Engineer: The target is the penicillinase repressor from Erysipelotrichaceae, possibly just one domain of it: MKVSHLTKRENEIMEIFWQSEKPLSSNDICLEAPHISKNTVQAVIRKLLSMNFIEIAGLGYNKNALTREFSPCISQAEYFDNFLVRDTSFELAANFIRRTEDINELEQLEELIRERKEAL

The starting nanobody, numbered sequentially, is: EVQLVESGGGLVQAGGSLRLSCAASGFISSIDDLTWYRQAPGKEREWVAAIVPGGKLLYADSVKGRFTISRDNSKNTVYLQMNSLKPEDTAVYYCNVAKFVDGEVSEQYWGQGTQVTVSS

Predicted complex (target, then binder):
């Protein structure tokens, strides 16, 4: 399915969701991004829900009032992959491999490559 | 106005099962949240299972895999099937219908509750 480009403000808010290990409410977003008004956060969340970038993933409380919590439906990697051409995607992967100093990451990538070659 | 009446509570041995029902009088919209809460003596009321817009089901970690929330629109009734019950599930169980605006509760309705007691 086609994925639309995020506006600057939408991307700021999605980055907060992508960096979180837990579902977040609109108030949680406001705490992380105090320069964005609550009305703007709510409008962006409404749009991100309609675009299926986030989903309702929990219930929480804000000052004893029930609030919804949200989580991403699409990873940041999946988002950018929709806009990258094949040659650019290859170059990004190659650059990551050249720069990483974590042998465990290299071993994980090697296993992915092996699995993919076997499925071809 | 929505009126809610819970039923199906009772005394059950640990490991047993109960099915709670919540009969609603009045209109419940497809965009309303349908939630079961519980309150143990000396503790705050906590949500355990919910149906949110789109028909998505949410469960608190303490009940995942043991409780199932469902609804029967023809009977205007919400159910909570509770399996593998534990003494810590002992509580008054409440049915709730909530309306949300931008992720925050704007209206909600509560039932009177039904007691569930799980003996060891």
């Amino acid at each position: 399915m086609k994925v639309s480009h995020l506006t600057k403000r939408e991307n700021e808010i999605m980055e907060i969701f992508w960096q979180s290990e837990k579902p977040l409410s609109s108030n949680d977003i406001c705490l992380e991004a105090p320069h964005i008004s609550k009305n703007t956060v709510q409008a962006v969340i409404r749009k991100l829900l309609s675009m299926n970038f986030i989903e309702i993933a929990g219930l929480g409380y804000n000052k004893n009032a029930l609030t919804r919590e949200f989580s991403p439906c699409i990873s940041q990697a999946e988002y950018f992959d929709n806009f990258l051409v094949r040659d650019t995607s290859f170059e990004l992967a190659a650059n990551f491999i050249r720069r990483t100093e974590d042998i465990n990451e290299l071993e994980q990538l090697e296993e992915l490559i092996r699995e993919r070659k076997e499925a071809l | 106005e929505v009126q809610l009446v819970e039923s199906g509570g009772g005394l059950v041995q640990a490991g047993g099962s109960l099915r709670l029902s919540c009969a609603a009088s009045g209109f419940i919209s497809s965009i309303d949240d349908l939630t079961w809460y519980r309150q143990a003596p000396g503790k705050e009321r906590e949500w355990v299972a919910a149906i949110v817009p789109g028909g998505k089901l949410l469960y608190a970690d303490s009940v995942k895999g043991r409780f199932t929330i469902s609804r029967d629109n023809s009977k205007n009734t919400v159910y909570l099937q509770m399996n593998s019950l534990k003494p810590e599930d002992t509580a008054v169980y409440y049915c709730n219908v909530a309306k949300f605006v931008d992720g925050e509760v704007s209206e909600q309705y509560w039932g009177q509750g039904t007691q569930v007691t799980v003996s060891s």

Analyst: Every structure and binding effect discussed here is computed, not measured.

Engineer: What does p.Phe100Trp do in the binder's CDR3?

Analyst: Predicted binding is about unchanged, so the starting design remains the incumbent. Phe100 rests against target strand residues Leu66, Thr67 and Arg68. The larger tryptophan keeps Thr67 and Arg68 but loses Leu66, and contacts elsewhere come and go.

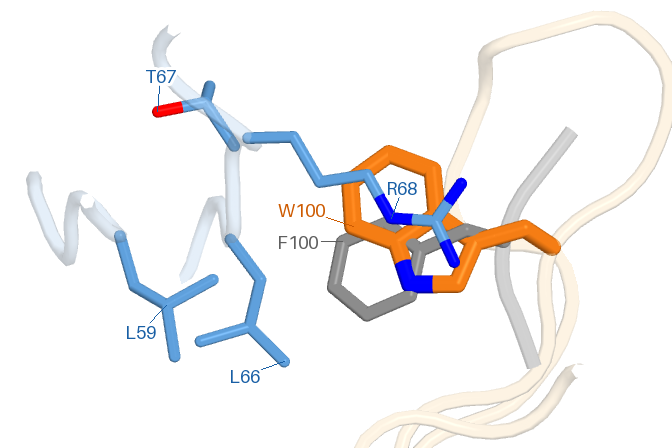
The p.Phe100Trp site near target Leu66, Thr67 and Arg68, with the old side chain gray, the new one orange and target residues blue. Dashes in these pictures mark polar contacts in a single prediction; the text counts only contacts that most of the models share.

Engineer: How about p.Leu58His + p.Gly103Asp?

Analyst: That ranks worse. Originally, Leu58 in CDR2 covers target Ala57 and Gly58, while Gly103 in CDR3 hydrogen-bonds through its backbone to target Thr67 and Arg68. The new complex cannot be modelled reliably, and this design cannot tell us which mutation is responsible.

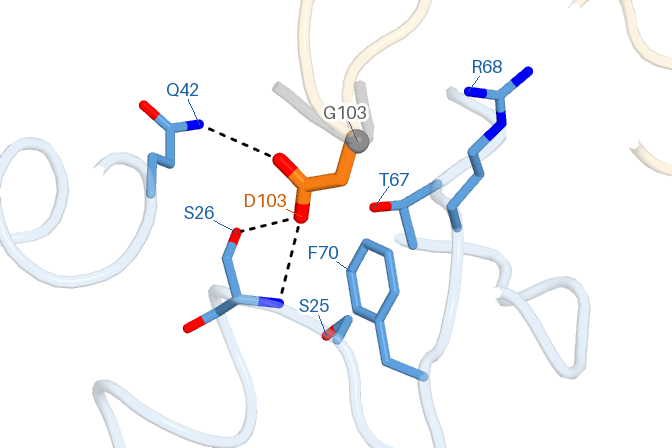
The p.Gly103Asp site with target Ser26, Gln42, Thr67, Arg68 and Phe70.

Engineer: And p.Val52Gly in CDR2?

Analyst: Computed binding goes down sharply. Valine makes a hydrophobic contact with target Ile56. The variant's placement is uncertain, but removing the side chain plausibly leaves a gap and loosens the loop.

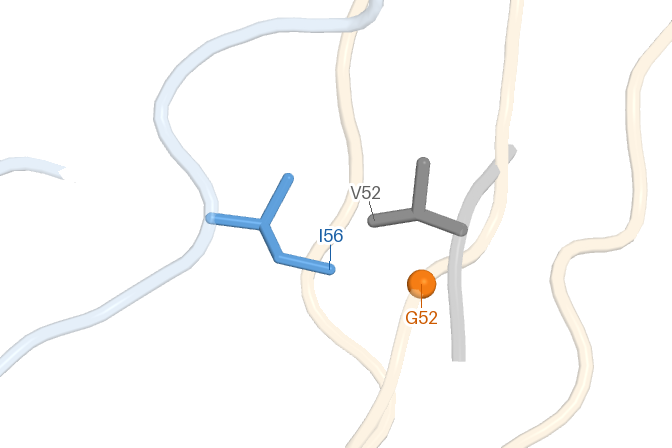
The p.Val52Gly site beside target Ile56.

Engineer: What comes of p.Phe100Leu + p.Asp102Glu?

Analyst: The predicted effect is negative. The pair replaces the ring on the target strand and lengthens the CDR3 acid, which touches Gln42 and forms a salt bridge with Arg46 on a target helix. Either could spoil the fit, and no dependable structure emerges to distinguish them.

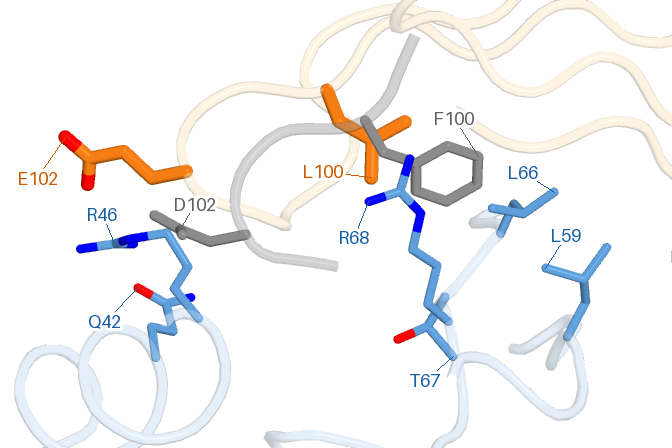
The p.Phe100Leu + p.Asp102Glu sites with target Gln42, Arg46, Leu66, Thr67 and Arg68.

Engineer: What about p.Asp33Thr + p.Asp102Ser?

Analyst: It is expected to be a weaker binder. The mutations remove the acids that pair with target arginines: Asp33 in CDR1 with Arg68, and Asp102 with Arg46. Losing both together may be costly, though the binding arrangement is too uncertain to say.

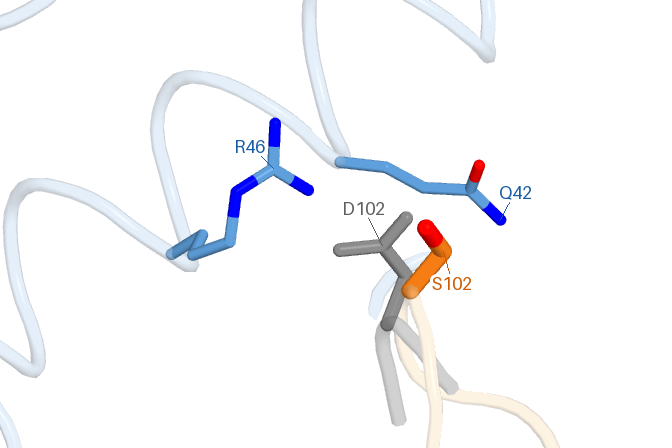
The p.Asp102Ser site with target Gln42 and Arg46.

Engineer: How does p.Leu58Tyr fare?

Analyst: It ranks far worse, with no trustworthy placement on the target. Leucine lies over target Ala57 and Gly58, a stretch with little side chain to cover it. Tyrosine's bulk or its hydroxyl may be hard to accommodate there.

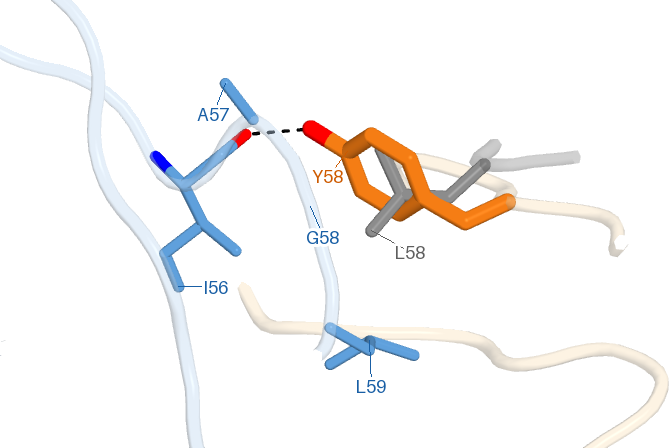
The p.Leu58Tyr site with target Ile56, Ala57, Gly58 and Leu59.

Engineer: And p.Leu58Lys?

Analyst: It is predicted to bind much more weakly. Again the complex is unresolved, but a charge taking leucine's place against that nonpolar patch would probably shed water without compensation.

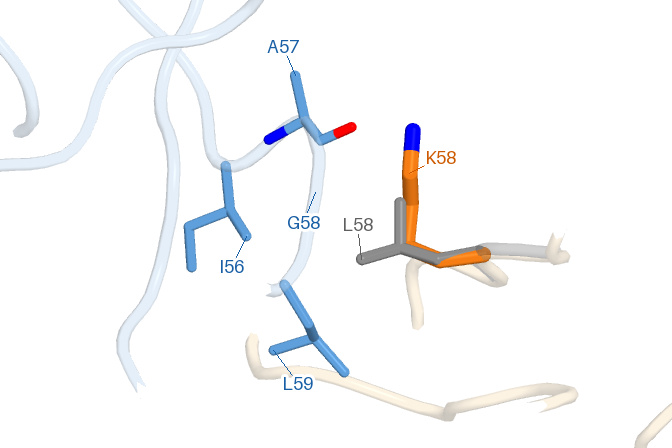
The p.Leu58Lys variant laid onto the earlier design's pose, with target Ile56 through Leu59.

Engineer: What of the opposite charge, p.Leu58Glu?

Analyst: Computed binding falls steeply here too, without a credible docking. Since both charges fare badly, I infer that the patch prefers a nonpolar partner.

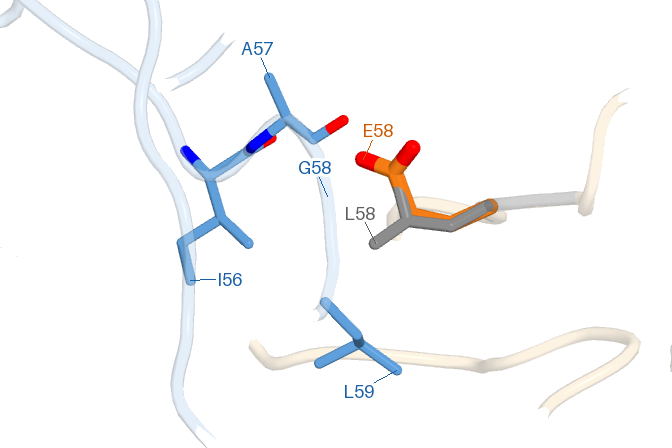
The p.Leu58Glu variant laid onto the earlier design's pose, with target Ile56 through Leu59.

Engineer: What happens with p.Phe100Thr?

Analyst: The design ranks worse. Of the ring's target partners, the short threonine reaches only Arg68, and binder Gly103 loses its hydrogen bonds to Thr67 and Arg68. The framework gains contacts, apparently without making up the loss. The ring may help seat CDR3.

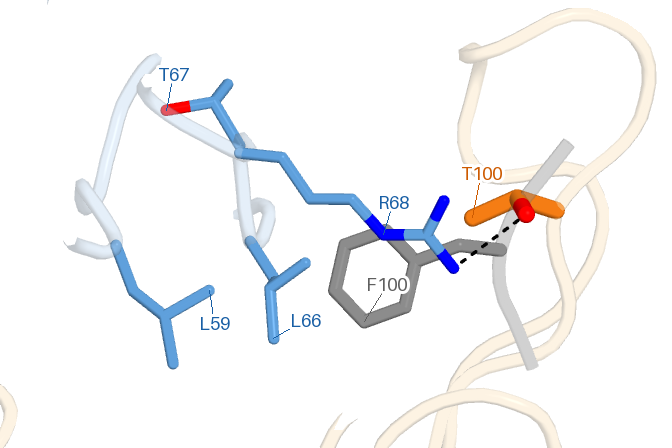
The p.Phe100Thr site with target Leu59, Leu66, Thr67 and Arg68.

Engineer: And p.Gly103Asp alone?

Analyst: This is predicted to bind more tightly and becomes the incumbent. Aspartate keeps glycine's backbone bonds and adds hydrogen bonds to target Ser26, Gln42 and Thr67, while nestling against Ser26, Arg68 and Phe70. The carboxylate seems to fill a polar niche that glycine leaves empty. That points to His58 as the liability in the earlier pair.

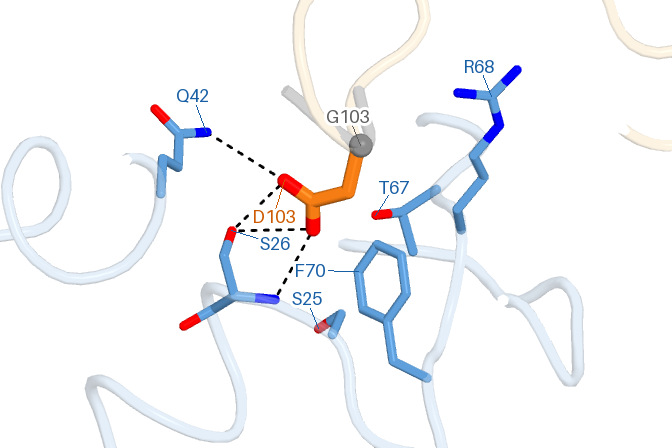
The p.Gly103Asp site with target Ser26, Gln42, Thr67, Arg68 and Phe70.

Engineer: On that background, what does p.Leu58Phe do?

Analyst: The predicted effect is negative. Phenylalanine adds target Ile56 to leucine's contacts, but binder Asp103 no longer fits snugly against Ser26, and binder Val105 loses its backbone bond to target Leu66. A local gain may come at the expense of CDR3's fit.

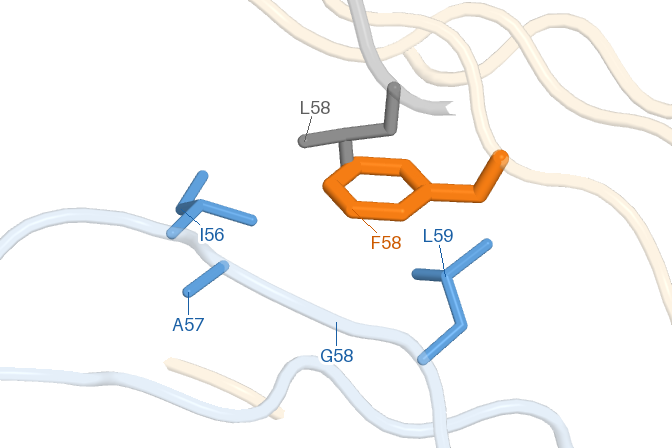
The p.Leu58Phe site with target Ile56, Ala57, Gly58 and Leu59.

Engineer: How about p.Asp33Leu + p.Pro53Gly?

Analyst: It ranks about level, so the incumbent stays. Position 33 trades its salt bridge with target Arg68 for contact with Leu59, and glycine in CDR2 gives up proline's contacts with target Ile56 and Arg68. The binder's framework Trp47 newly engages target Tyr61 and Leu66, perhaps offsetting the losses.

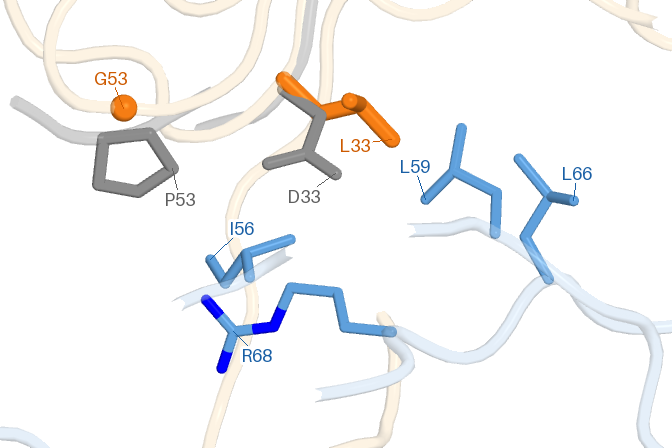
The p.Asp33Leu + p.Pro53Gly sites with target Ile56, Leu59, Leu66 and Arg68.

Engineer: What does p.Phe100Tyr give?

Analyst: Computed binding hardly moves, and the mutation is not kept. Like tryptophan, tyrosine holds target Thr67 and Arg68 but loses Leu66. Its hydroxyl shows no hydrogen bond to the target.

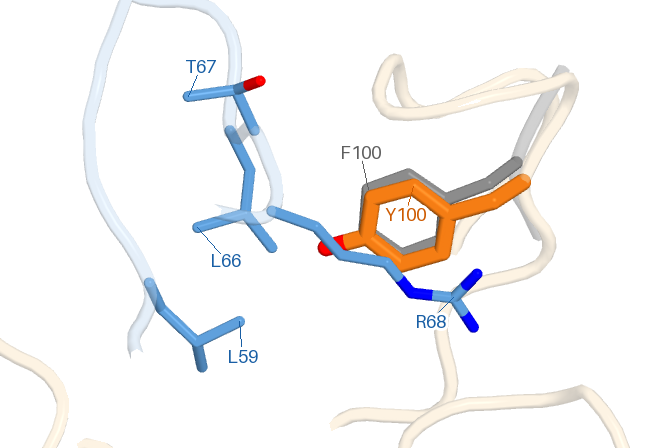
The p.Phe100Tyr site with target Leu59, Leu66, Thr67 and Arg68.

Engineer: And p.Leu58Phe + p.Asp102Thr?

Analyst: That is expected to be a stronger binder, and both mutations join Asp103 in the incumbent. Threonine gives up the salt bridge but hydrogen-bonds to target Arg46, fits against Gln42, Ile45 and Arg46, and bonds through its backbone to Arg68. Its hydroxyl and methyl seem suited to this partly polar, partly greasy helix face.

Phe58 again reaches target Ile56, and binder Trp47 engages Tyr61 and Leu66. Since Phe58 alone ranks worse, Thr102 probably drives the gain, by itself or in cooperation with the ring.

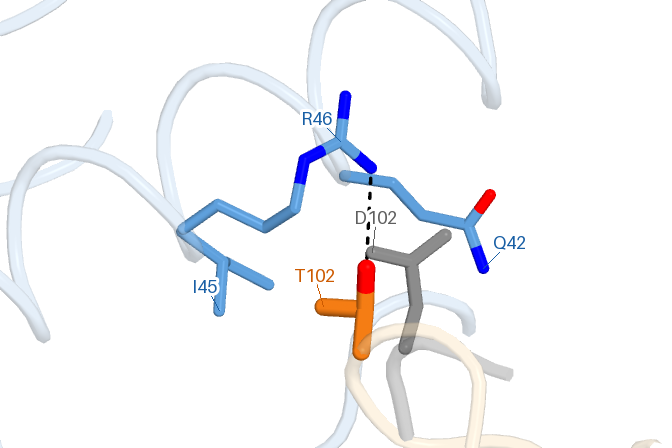
The p.Asp102Thr site with target Gln42, Ile45 and Arg46.

Engineer: What follows from p.Pro53Arg + p.Thr102Asn?

Analyst: Computed binding goes down. Arg53 keeps proline's contacts but brings a positive charge close to target Arg68. Asn102 still hydrogen-bonds to target Arg46 but loses Ile45 and the backbone bond to Arg68, while binder Asp103 loses bonds to Ser26 and Gln42. Repulsion, poorer fit or both could be responsible.

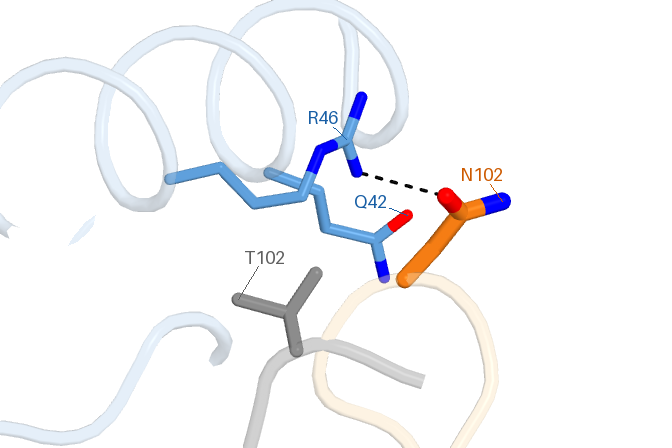
The p.Thr102Asn site with target Gln42 and Arg46, with the old binder laid onto the new pose.

Engineer: And p.Phe100Gly?

Analyst: It ranks far worse. The incumbent's ring leans on target Arg68, which glycine only grazes. Binder Thr102 and Asp103 also lose hydrogen bonds to target Arg46 and Gln42 respectively, again suggesting that the ring supports the loop.

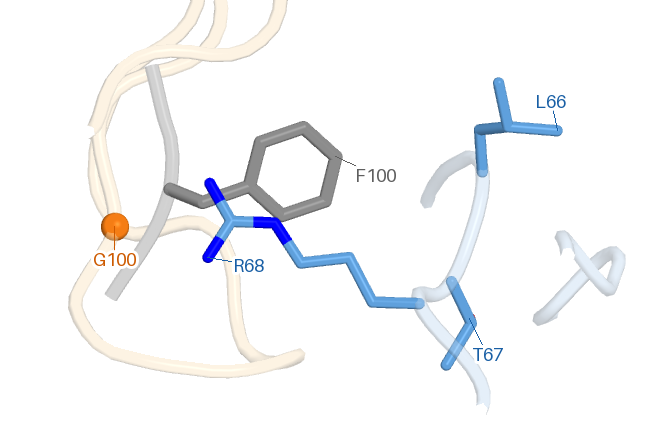
The p.Phe100Gly site with target Leu66, Thr67 and Arg68.

Engineer: What does p.Phe100Tyr do on the present incumbent?

Analyst: The predicted effect is positive, and it is carried forward. Phenylalanine here contacts only target Arg68. Tyrosine adds Thr67 and a hydrogen bond to the backbone of Leu66, although binder Asp103 loses its bonds to Thr67. The same mutation is neutral on the earlier background, so Phe58 and Thr102 may shift the ring to where its hydroxyl is useful.

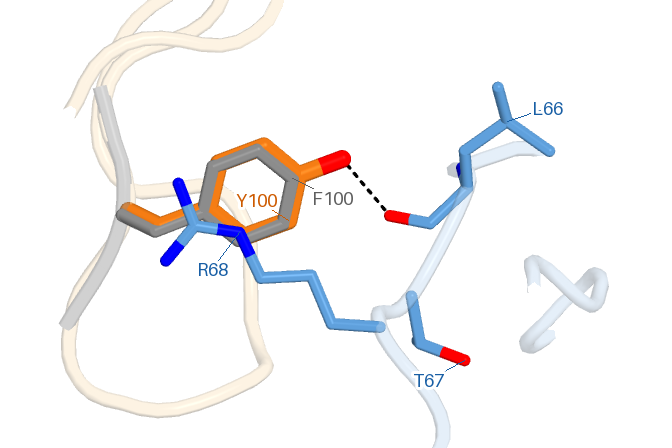
The p.Phe100Tyr site with target Leu66, Thr67 and Arg68.

Engineer: How does p.Asp33Ser fare?

Analyst: There is no clear change in predicted binding, and the incumbent stands. Serine replaces the salt bridge to target Arg68 with a hydrogen bond, and binder Thr102 loses its backbone bond to that arginine. The charge at 33 appears dispensable here.

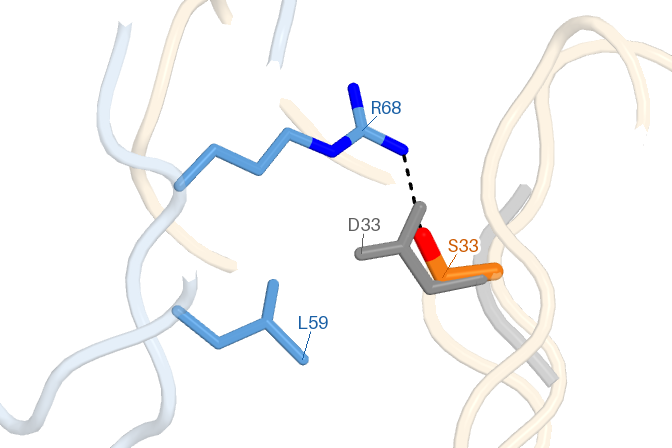
The p.Asp33Ser site with target Leu59 and Arg68.

Engineer: And p.Ile31Asp in CDR1?

Analyst: It ranks about the same and is not adopted. Both residues hydrogen-bond to target Arg68 through their backbone, which probably explains why the side chain matters little.

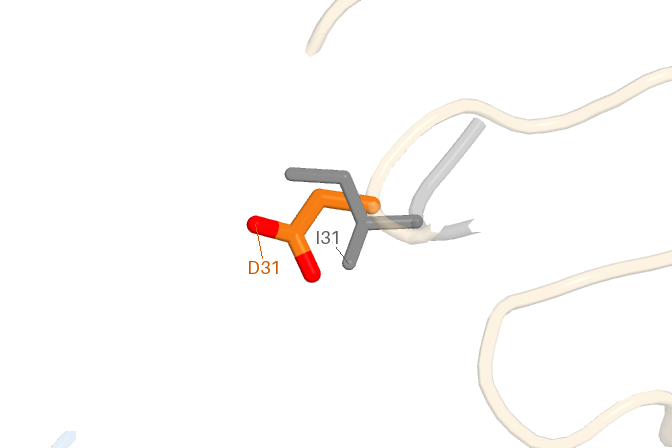
The p.Ile31Asp site, with no target residue near enough to be drawn.

Engineer: Which design is best overall?

Analyst: The one carrying p.Leu58Phe + p.Phe100Tyr + p.Asp102Thr + p.Gly103Asp. It ranks far better than the start, though its predicted interface is only moderately certain.

Its sequence is: EVQLVESGGGLVQAGGSLRLSCAASGFISSIDDLTWYRQAPGKEREWVAAIVPGGKLFYADSVKGRFTISRDNSKNTVYLQMNSLKPEDTAVYYCNVAKYVTDEVSEQYWGQGTQVTVSS

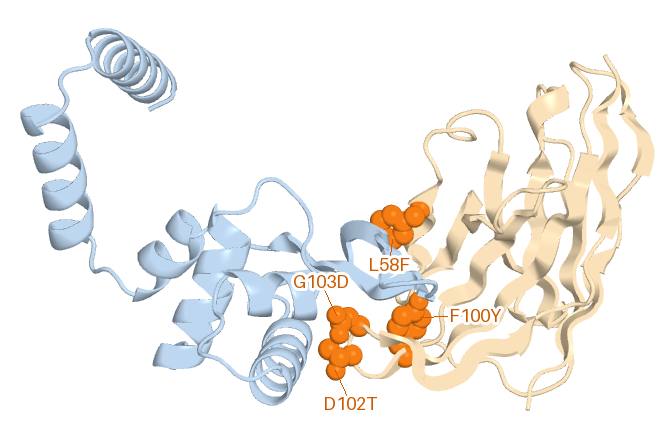
The whole final complex, with the target pale blue, the binder pale orange and side chains that differ from the start as orange spheres.

Engineer: What does this target want from a binder?

Analyst: The predictions favor a CDR3 that spans the target's helices and the strand carrying Arg68. That means an aromatic ring at binder position 100, ideally tyrosine in this setting, threonine at 102 against target Ile45 and Arg46, and aspartate at 103 bonding to target Ser26 and Gln42.

Along target Ile56 through Leu59, they favor nonpolar cover from binder Trp47, Val52 and position 58, where phenylalanine is favored only alongside Thr102. Binder Lys56 and Glu104 form salt bridges with target Glu55 and Lys38, though their importance is untested. Positions 31 and 33 look more tolerant.

The predictions argue against small residues at 100, glycine at 52, and charged residues or tyrosine at 58. Less certainly, they also disfavor histidine at 58 and a positive charge at 53, next to target Arg68.